Reading a designed binder against the ribosomal silencing factor RsfS

Our target was the ribosomal silencing factor RsfS from a Flavobacteriales bacterium, possibly one domain of the full protein. RsfS proteins bind the large ribosomal subunit and hinder its joining with the small one.

The target sequence: MAKKLDETNILLENIINVIKNVKGKELISLDLRKIESAICKYFVICTGTSSTHVNSIESNLKKTIAKDLGEKPWHVEGNNIGEWVLMDYSDIIVHILQEKTRCFYKIEEFWGDAVLTNYKD

The site was a largely greasy, aromatic surface. Strand residues Trp74, His75, Trp84, Leu86 and Ile93 lay beside helix residues Phe104, Tyr105 and Phe110, with loop residues such as Ser37, Ile39 and Trp111 at the edges. Acidic residues, among them Glu77, Glu83, Asp88 and Asp113, were scattered through it.

The binder was a minibinder of 65 residues, and it started as: MKRPRKSIMAQIAAQLISKAEEKGKDTSEFEKKFEELAKAIDDKDEEESFRIFLELYFEILEALR

Modelled complex:
Amino acid sequence: MAKKLDETNILLENIINVIKNVKGKELISLDLRKIESAICKYFVICTGTSSTHVNSIESNLKKTIAKDLGEKPWHVEGNNIGEWVLMDYSDIIVHILQEKTRCFYKIEEFWGDAVLTNYKD
Amino acid sequence: MKRPRKSIMAQIAAQLISKAEEKGKDTSEFEKKFEELAKAIDDKDEEESFRIFLELYFEILEALR
Repeated sequence: MAKKLDETNILLENIINVIKNVKGKELISLDLRKIESAICKYFVICTGTSSTHVNSIESNLKKTIAKDLGEKPWHVEGNNIGEWVLMDYSDIIVHILQEKTRCFYKIEEFWGDAVLTNYKD
Repeated sequence: MKRPRKSIMAQIAAQLISKAEEKGKDTSEFEKKFEELAKAIDDKDEEESFRIFLELYFEILEALR
């Protein structure tokens, strides 16, 4: 269960594709698997242009992943504010932030030992 | 790996405190703030929880400069 790479990779690919479709910006993933203290296998991080866009990305992710893969997040936090939304898919945590918030908290820097993939359009 | 079904904000905050400790920082004030976060989460006060999480994150970020 915890080592089902195919299922995690499928989930990751689907999350990336949904975020691209809803125009999430600066989309990256951080591979945390070599970091012993990490709480999950991947972070997915993207930027929304407004609180409305951030919430729209979250809503579209939740709906599409449930429809296509039958996966629901364990938790969604921060969605009532729309500055930094966290979606917990167990092996994958999705971070959706407004640009100012992302630049201010420098989330990539704290996990700088992770392998970063940039998903350019 | 077994991960508890607890608030992701709390789990991230705990990881950030651990990183500060690894860098030799005094984490006593961070741990007090973490207790405030945990209480707000237990009270289901989402706005308060998120505000405390951001404050704690900022304080750790400043400490690691």

In the starting model, its N-terminal loop ran past Trp74 and His75. Its first helix placed Ile8 against Glu77, Leu86, Asp88 and Ile93, and Leu16 against Phe110 and Trp111. Its third helix laid Phe50, Phe53, Leu54 and Tyr57 over Trp84 and its neighbors. All structures and all verdicts here were computed, the verdicts from a structure predictor's own rating of the interface, and nothing was measured in the lab.

The first candidate carried Q15H + L54F, one mutation in each of the two contacting helices. It was inferior to the starting design by the score, so the start remained the running best. The binder's Gln15 had used its side chain to hydrogen-bond the backbone of target Ser37, and had lain against Ala38 and Ile39; His15 gave all that up and met Trp111 instead. Phe54 kept Leu54's partners, Trp84 and Tyr105. The lost polar contact may have mattered, but the pair was not separated.

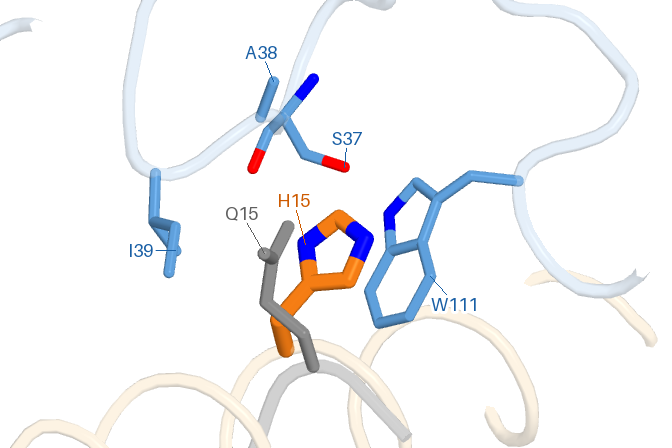
Close-up of Q15H, with the old side chain gray, the new one orange, and target residues Ser37, Ala38, Ile39 and Trp111 blue. Here and below, any dashes link polar atoms that lie close in one sampled model; the text goes by what most predictions agree on, which may be fewer bonds.

Next came K2N, in the N-terminal loop. In silico it performed level with the running best, which was kept. Lys2 had no steady partner on the target, and Asn2 only grazed Lys4, Trp74 and Ser90. A side chain with so little to hold probably had little to lose.

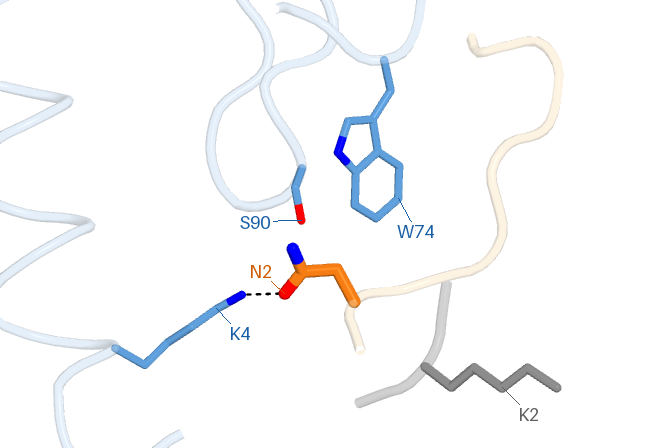
Close-up of K2N, with the old binder laid onto the new pose and target residues Lys4, Trp74 and Ser90 drawn.

The next candidate was F50I + F58Y, both on the third helix. It came out behind in the prediction and was set aside. Phe50 had covered Gly78, Ile81 and Trp84; Ile50 held the first two but lost Trp84. Tyr58 stayed on Phe104, as Phe58 had. Away from the mutations, the binder's Arg3 let go of Trp74. These contacts did not settle which change was responsible.

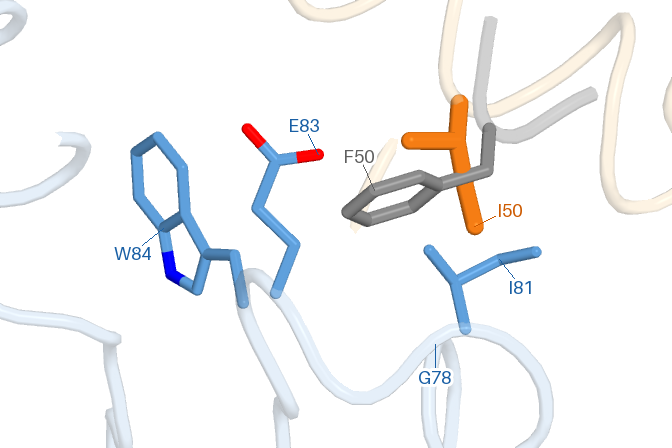
Close-up of F50I, with target residues Gly78, Ile81, Glu83 and Trp84 drawn.

We then looked at I8L + Y57F, one mutation on each contacting helix. This pair was predicted to destabilize the complex, and the running best stood. Leu8 kept the backbone hydrogen bond to Glu77 and the packing on Leu86, Asp88 and Ile93, but no longer packed against Glu77. Phe57 kept Trp84 and Tyr105 and traded Phe110 for Ile107. Leucine and isoleucine are equally greasy but differently branched, so a poorer fit at position 8 was one possible reason.

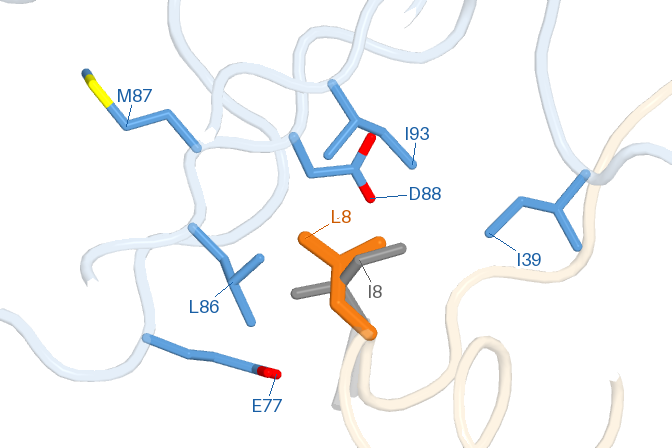
Close-up of I8L, with target residues Ile39, Glu77, Leu86, Met87, Asp88 and Ile93 drawn.

K6T changed the loop just ahead of the first helix. The candidate was neither superior nor inferior by the score, and it was not carried forward. Lys6 had reached His75 through its backbone, and Thr6 made the same bond. Because the side chain was not the part making that contact, swapping it probably cost little. Elsewhere, Leu61 lost its packing on Phe110 without a visible penalty.

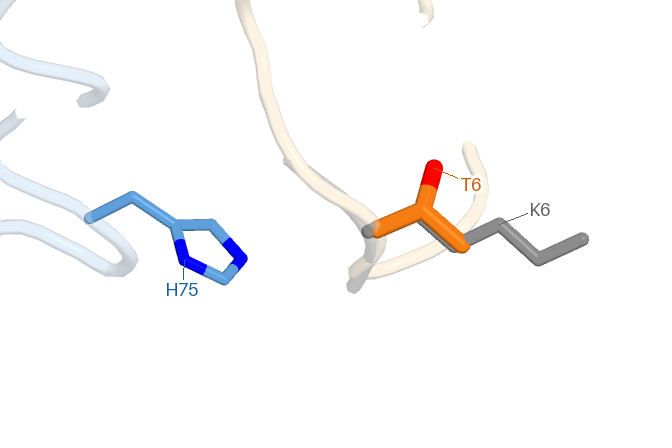
Close-up of K6T, with target residue His75 drawn.

M9N + L16Y placed both mutations on the first helix. This candidate underperformed by a wide margin in silico, and the running best was unchanged. Met9 had packed on Glu77 and bonded to it through its backbone, while Leu16 had sat on Phe110 and Trp111. With both replaced, the model could not place the binder with confidence, so there were no new contacts to trust. Polar Asn9 and bulky Tyr16 were both plausible culprits.

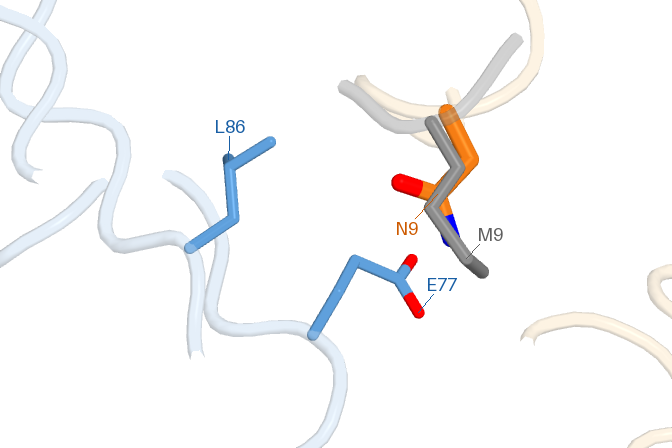
Close-up of M9N, with target residues Glu77 and Leu86 drawn.

S7D + Y57F joined a loop mutation to one on the third helix. It came out behind, and we stayed with the running best. Ser7 had hydrogen-bonded to Glu77; Asp7 instead set a negative charge close to that negative residue, and repulsion between them likely hurt. The backbone bonds from Ile8 and Met9 to Glu77 vanished too. Phe57 kept its three aromatic partners and added Ile107, though its own share of the result stayed unknown.

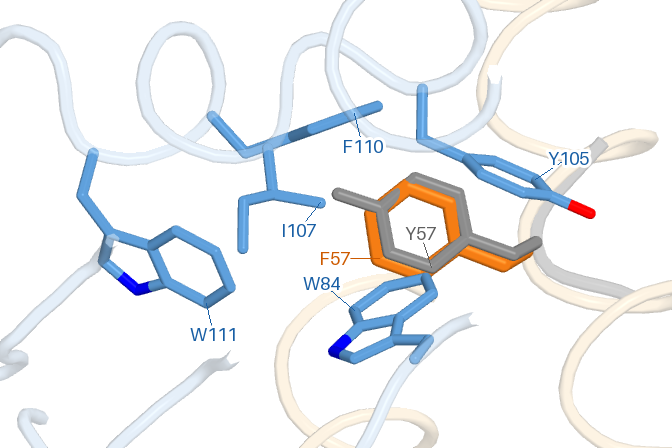
Close-up of Y57F, with target residues Trp84, Tyr105, Ile107, Phe110 and Trp111 drawn.

The next candidate paired R5Y in the loop with F50L on the third helix. The prediction put it level with the running best, so nothing was carried forward. Arg5 had packed on Trp74 and bonded to His75 through its backbone, whereas Tyr5 found no steady partner. Leu50 kept only Ile81. Met9 gained Leu86 and Glu47 gained Ile81, but the contacts did not explain how so much could be lost at so little predicted cost.

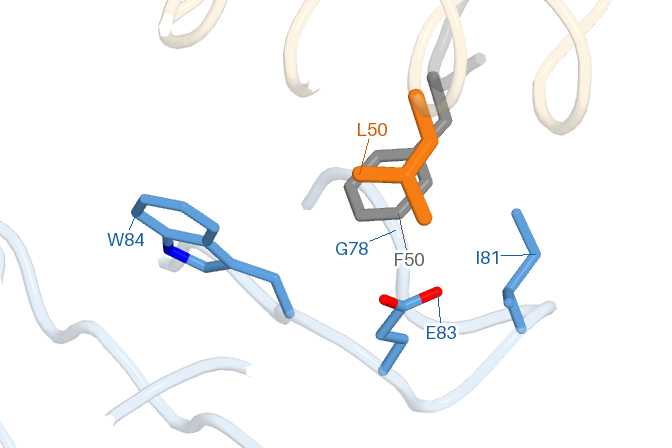
Close-up of F50L, with target residues Gly78, Ile81, Glu83 and Trp84 drawn.

I12P + L16F returned to the first helix. It was far inferior by the score, and the running best stayed put. Ile12 had only brushed Ile39, Leu86, His95 and Trp111, while Leu16 had packed on Phe110 and Trp111. No trustworthy placement emerged for the pair. Proline tends to break a helix when set in its middle, which was probably part of the trouble, although Phe16 could not be cleared.

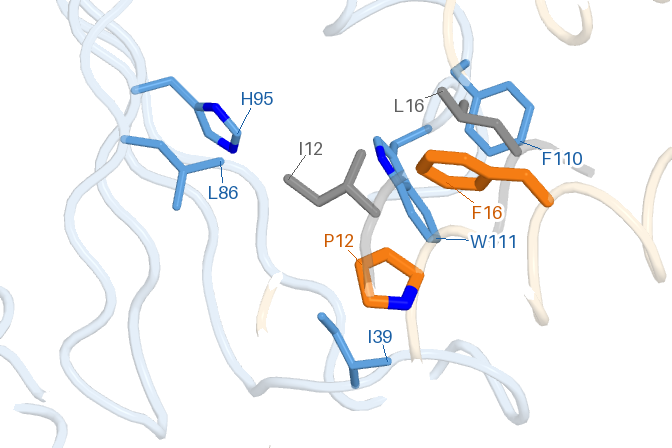
Close-up of L16F and I12P, with target residues Ile39, Leu86, His95, Phe110 and Trp111 drawn.

F50Y stood alone on the third helix. It neither outperformed nor underperformed the running best in silico, and was left behind. Tyr50 kept Gly78, Ile81 and Trp84, and its side chain added a hydrogen bond to the backbone of Trp84. The aromatic ring was retained, which may be why the swap was tolerated, yet the extra bond brought no predicted gain.

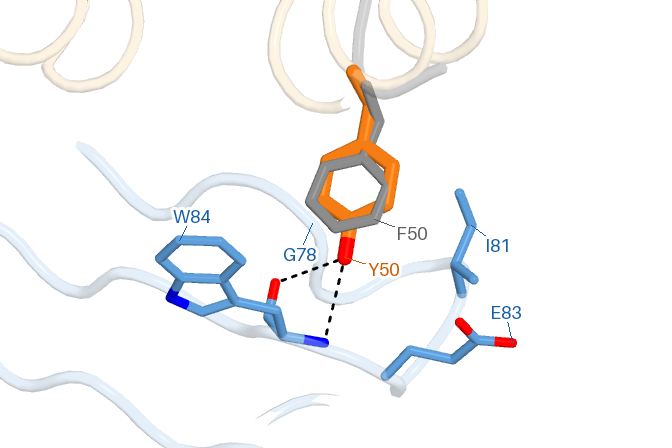
Close-up of F50Y, with target residues Gly78, Ile81, Glu83 and Trp84 drawn.

L64R sat near the end of the third helix. Predicted stability of the complex was about unchanged, and the running best remained. Leu64 had packed on Phe110, and Arg64 still did. Arginine's long carbon chain can lie against a ring much as a greasy residue does, a likely reason that the charge did no harm.

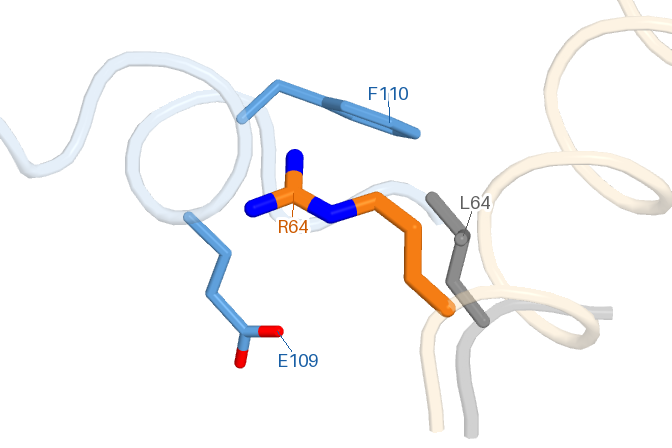
Close-up of L64R, with target residues Glu109 and Phe110 drawn.

I8N + F50P struck both contacting helices. The pair was predicted to destabilize the complex severely, and it was dropped. Ile8 had filled the patch around Leu86 and Ile93, and Phe50 had covered Gly78, Ile81 and Trp84. The new model gave no reliable pose. A polar side chain on a greasy patch and a proline within a helix are both poor prospects, and this candidate could not apportion the blame.

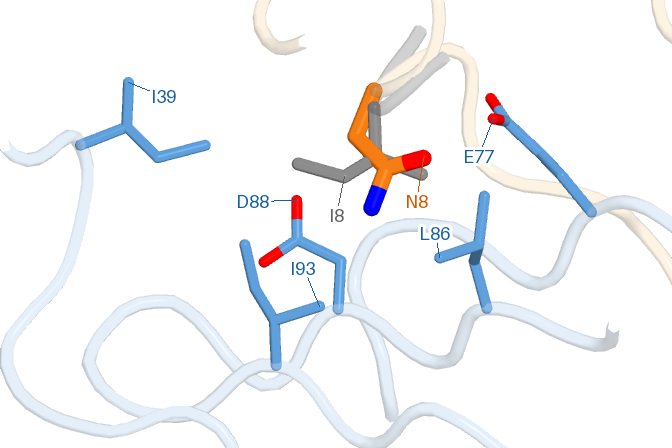
Close-up of I8N, with the variant laid onto the earlier design's pose and target residues Ile39, Glu77, Leu86, Asp88 and Ile93 drawn.

E47V was a single mutation at the start of the third helix. By the score it matched the running best, and it was not adopted. Glu47 had only skimmed Ile81, and Val47 did the same. With so slight a contact, exchanging charge for grease seems to have made little difference.

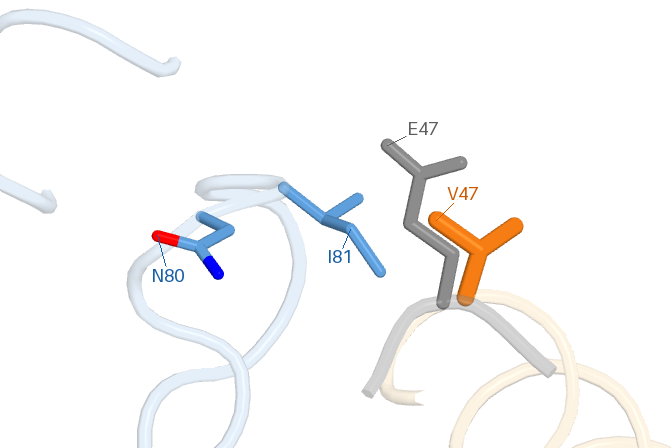
Close-up of E47V, with target residues Asn80 and Ile81 drawn.

L16M was a single mutation on the first helix. This candidate came out ahead in the prediction and became the running best. Met16 packed on Phe110 and Trp111, just as Leu16 had. In the new model, the side chain of Tyr57 also hydrogen-bonded to the backbone of Tyr105. Methionine is unbranched and flexible, so it may have settled more easily between the two rings.

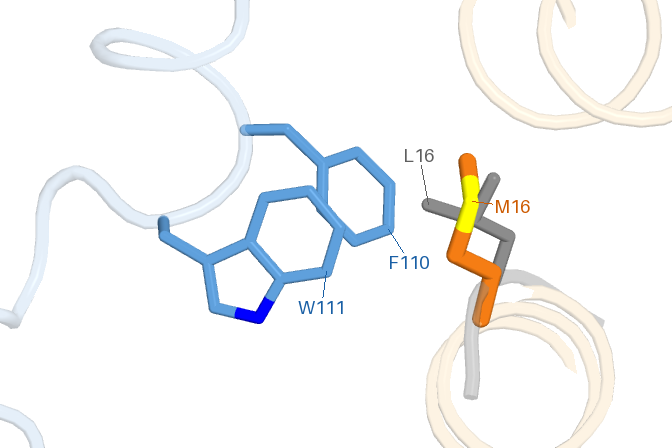
Close-up of L16M, with target residues Phe110 and Trp111 drawn.

I8L was then tried by itself on the new running best. It was far inferior by the score, and Ile8 stayed. In this background Ile8 packed on His75, Glu77, Leu86, Met87, Asp88 and Ile93; Leu8 kept only Leu86, Asp88 and Ile93, along with the backbone bond to Glu77. Arg3 gained a side-chain bond to the backbone of Ser90, which did not make up for it. Shape, rather than greasiness, was the likely difference.

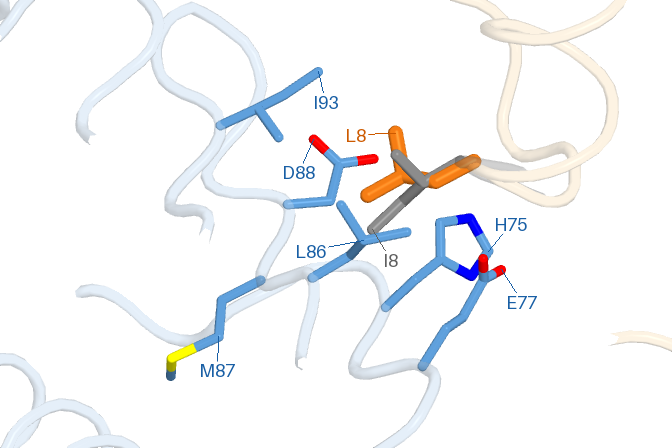
Close-up of I8L, with target residues His75, Glu77, Leu86, Met87, Asp88 and Ile93 drawn.

P4I + L64V combined a loop mutation with one near the end of the third helix. The pair outperformed the running best in silico, and both mutations were carried forward. Neither Pro4 nor Ile4 had a steady partner on the target, and Val64 kept Leu64's packing on Phe110. Elsewhere, Ile12 gained Leu86, and Lys19 exchanged its bond to the backbone of Phe110 for a salt bridge with Asp113. That pairing of opposite charges may have helped, but the two mutations were never scored apart.

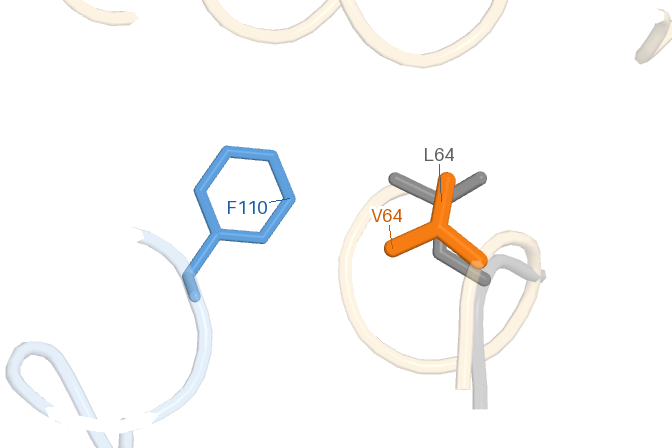
Close-up of L64V, with target residue Phe110 drawn.

R5Y + L54M was built on that design. It came out even in the prediction, and the running best was kept. Tyr5 again lacked a steady partner, losing Trp74 and His75. Met54 held Tyr105 but not Trp84. Met1 picked up Ser37, and Arg3 picked up Ile39. These small gains may have offset the losses, though the contacts alone could not show it.

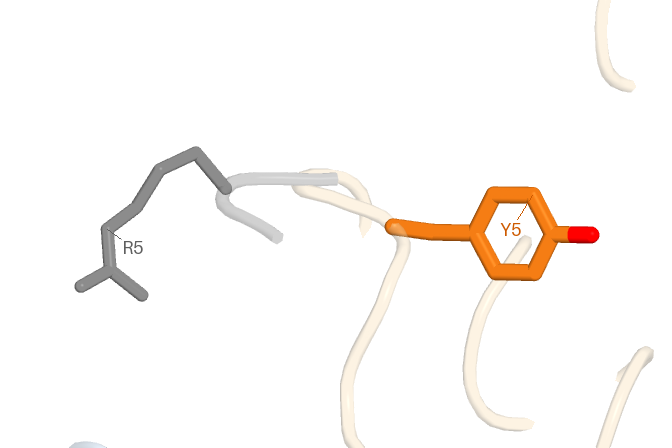
Close-up of R5Y, with the old binder laid onto the new pose and no target residue close enough to be drawn.

L54E + Y57L changed two neighbors on the third helix. The candidate was predicted to destabilize the complex badly, and it went no further. Glu54 bonded to Tyr105 and packed on it, but lost Trp84 and brought its negative charge near Glu83. Leu57 kept Trp84 and Tyr105 while losing Trp111 and the bond to the backbone of Tyr105. Repulsion between the two acids was a likely contributor, with the loss of Tyr57 mixed in.

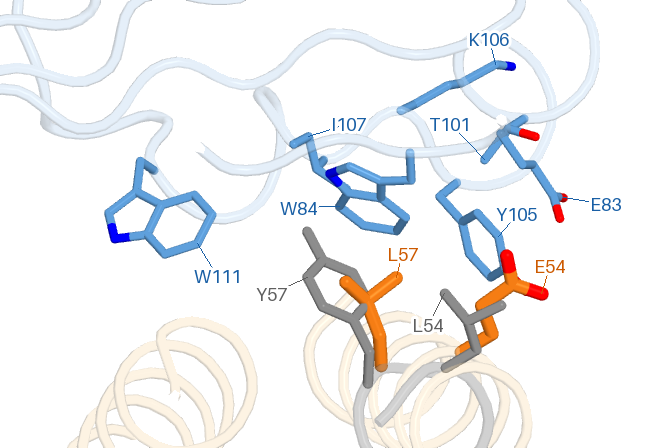
Close-up of Y57L and L54E, with target residues Glu83, Trp84, Thr101, Tyr105, Lys106, Ile107 and Trp111 drawn.

R3H + F58Y paired the loop with the third helix. The score hardly separated it from the running best, which was retained. Arg3 had merely touched Trp74 in this background, and His3 had no steady contact. Tyr58 packed on Phe104 as Phe58 had, so keeping the ring probably kept what mattered there.

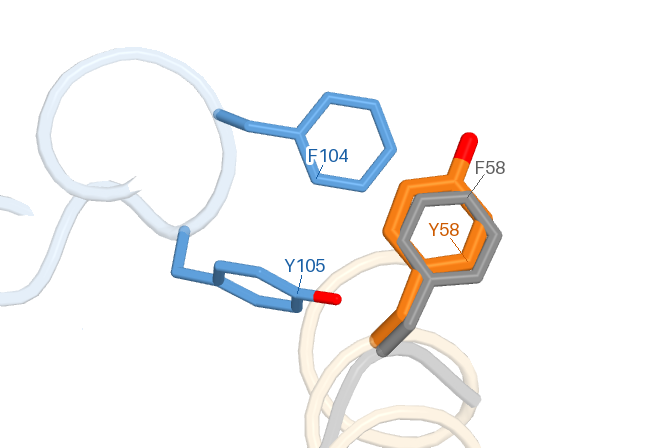
Close-up of F58Y, with target residues Phe104 and Tyr105 drawn.

The overall best was therefore the design carrying P4I + L16M + L64V, which was far superior to the start by the score, with a confidently predicted interface.

The final sequence: MKRIRKSIMAQIAAQMISKAEEKGKDTSEFEKKFEELAKAIDDKDEEESFRIFLELYFEILEAVR

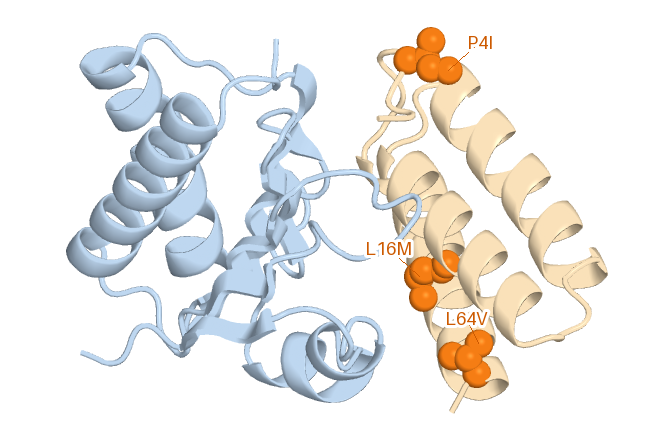
The whole final complex, with the target pale blue, the binder pale orange, and the side chains that differ from the start shown as orange spheres.

What, then, did the predictions favor in a binder for this target? Above all, they favored isoleucine at position 8, in the patch around Leu86 and Ile93. Leucine there fell far behind even when tried alone, and asparagine failed in company with a proline. At position 16, facing Phe110 and Trp111, they favored flexible methionine over leucine; tyrosine and phenylalanine appeared only in pairs that failed.

On the third helix, position 50 accepted a ring, with tyrosine as good as phenylalanine. Leucine passed and isoleucine fell behind, each alongside another mutation, so the limits there are unclear. Position 54 seems to want a greasy side chain: methionine held level in a pair, while glutamate, near Glu83, sat in one that failed badly. Tyr57 is worth keeping, since every candidate that replaced it lost ground, though never on its own account alone. Position 58 suits a ring against Phe104, and position 64 needs only something that can lie on Phe110.

The N-terminal loop was forgiving at positions 2 and 6, and apparently at 3 and 5. The things to avoid are new acids beside Glu77 or Glu83, and prolines inside the contacting helices, cautions that rest on paired mutations and on general chemistry. All of this describes what a model prefers, and whether any of these designs binds RsfS is still unknown.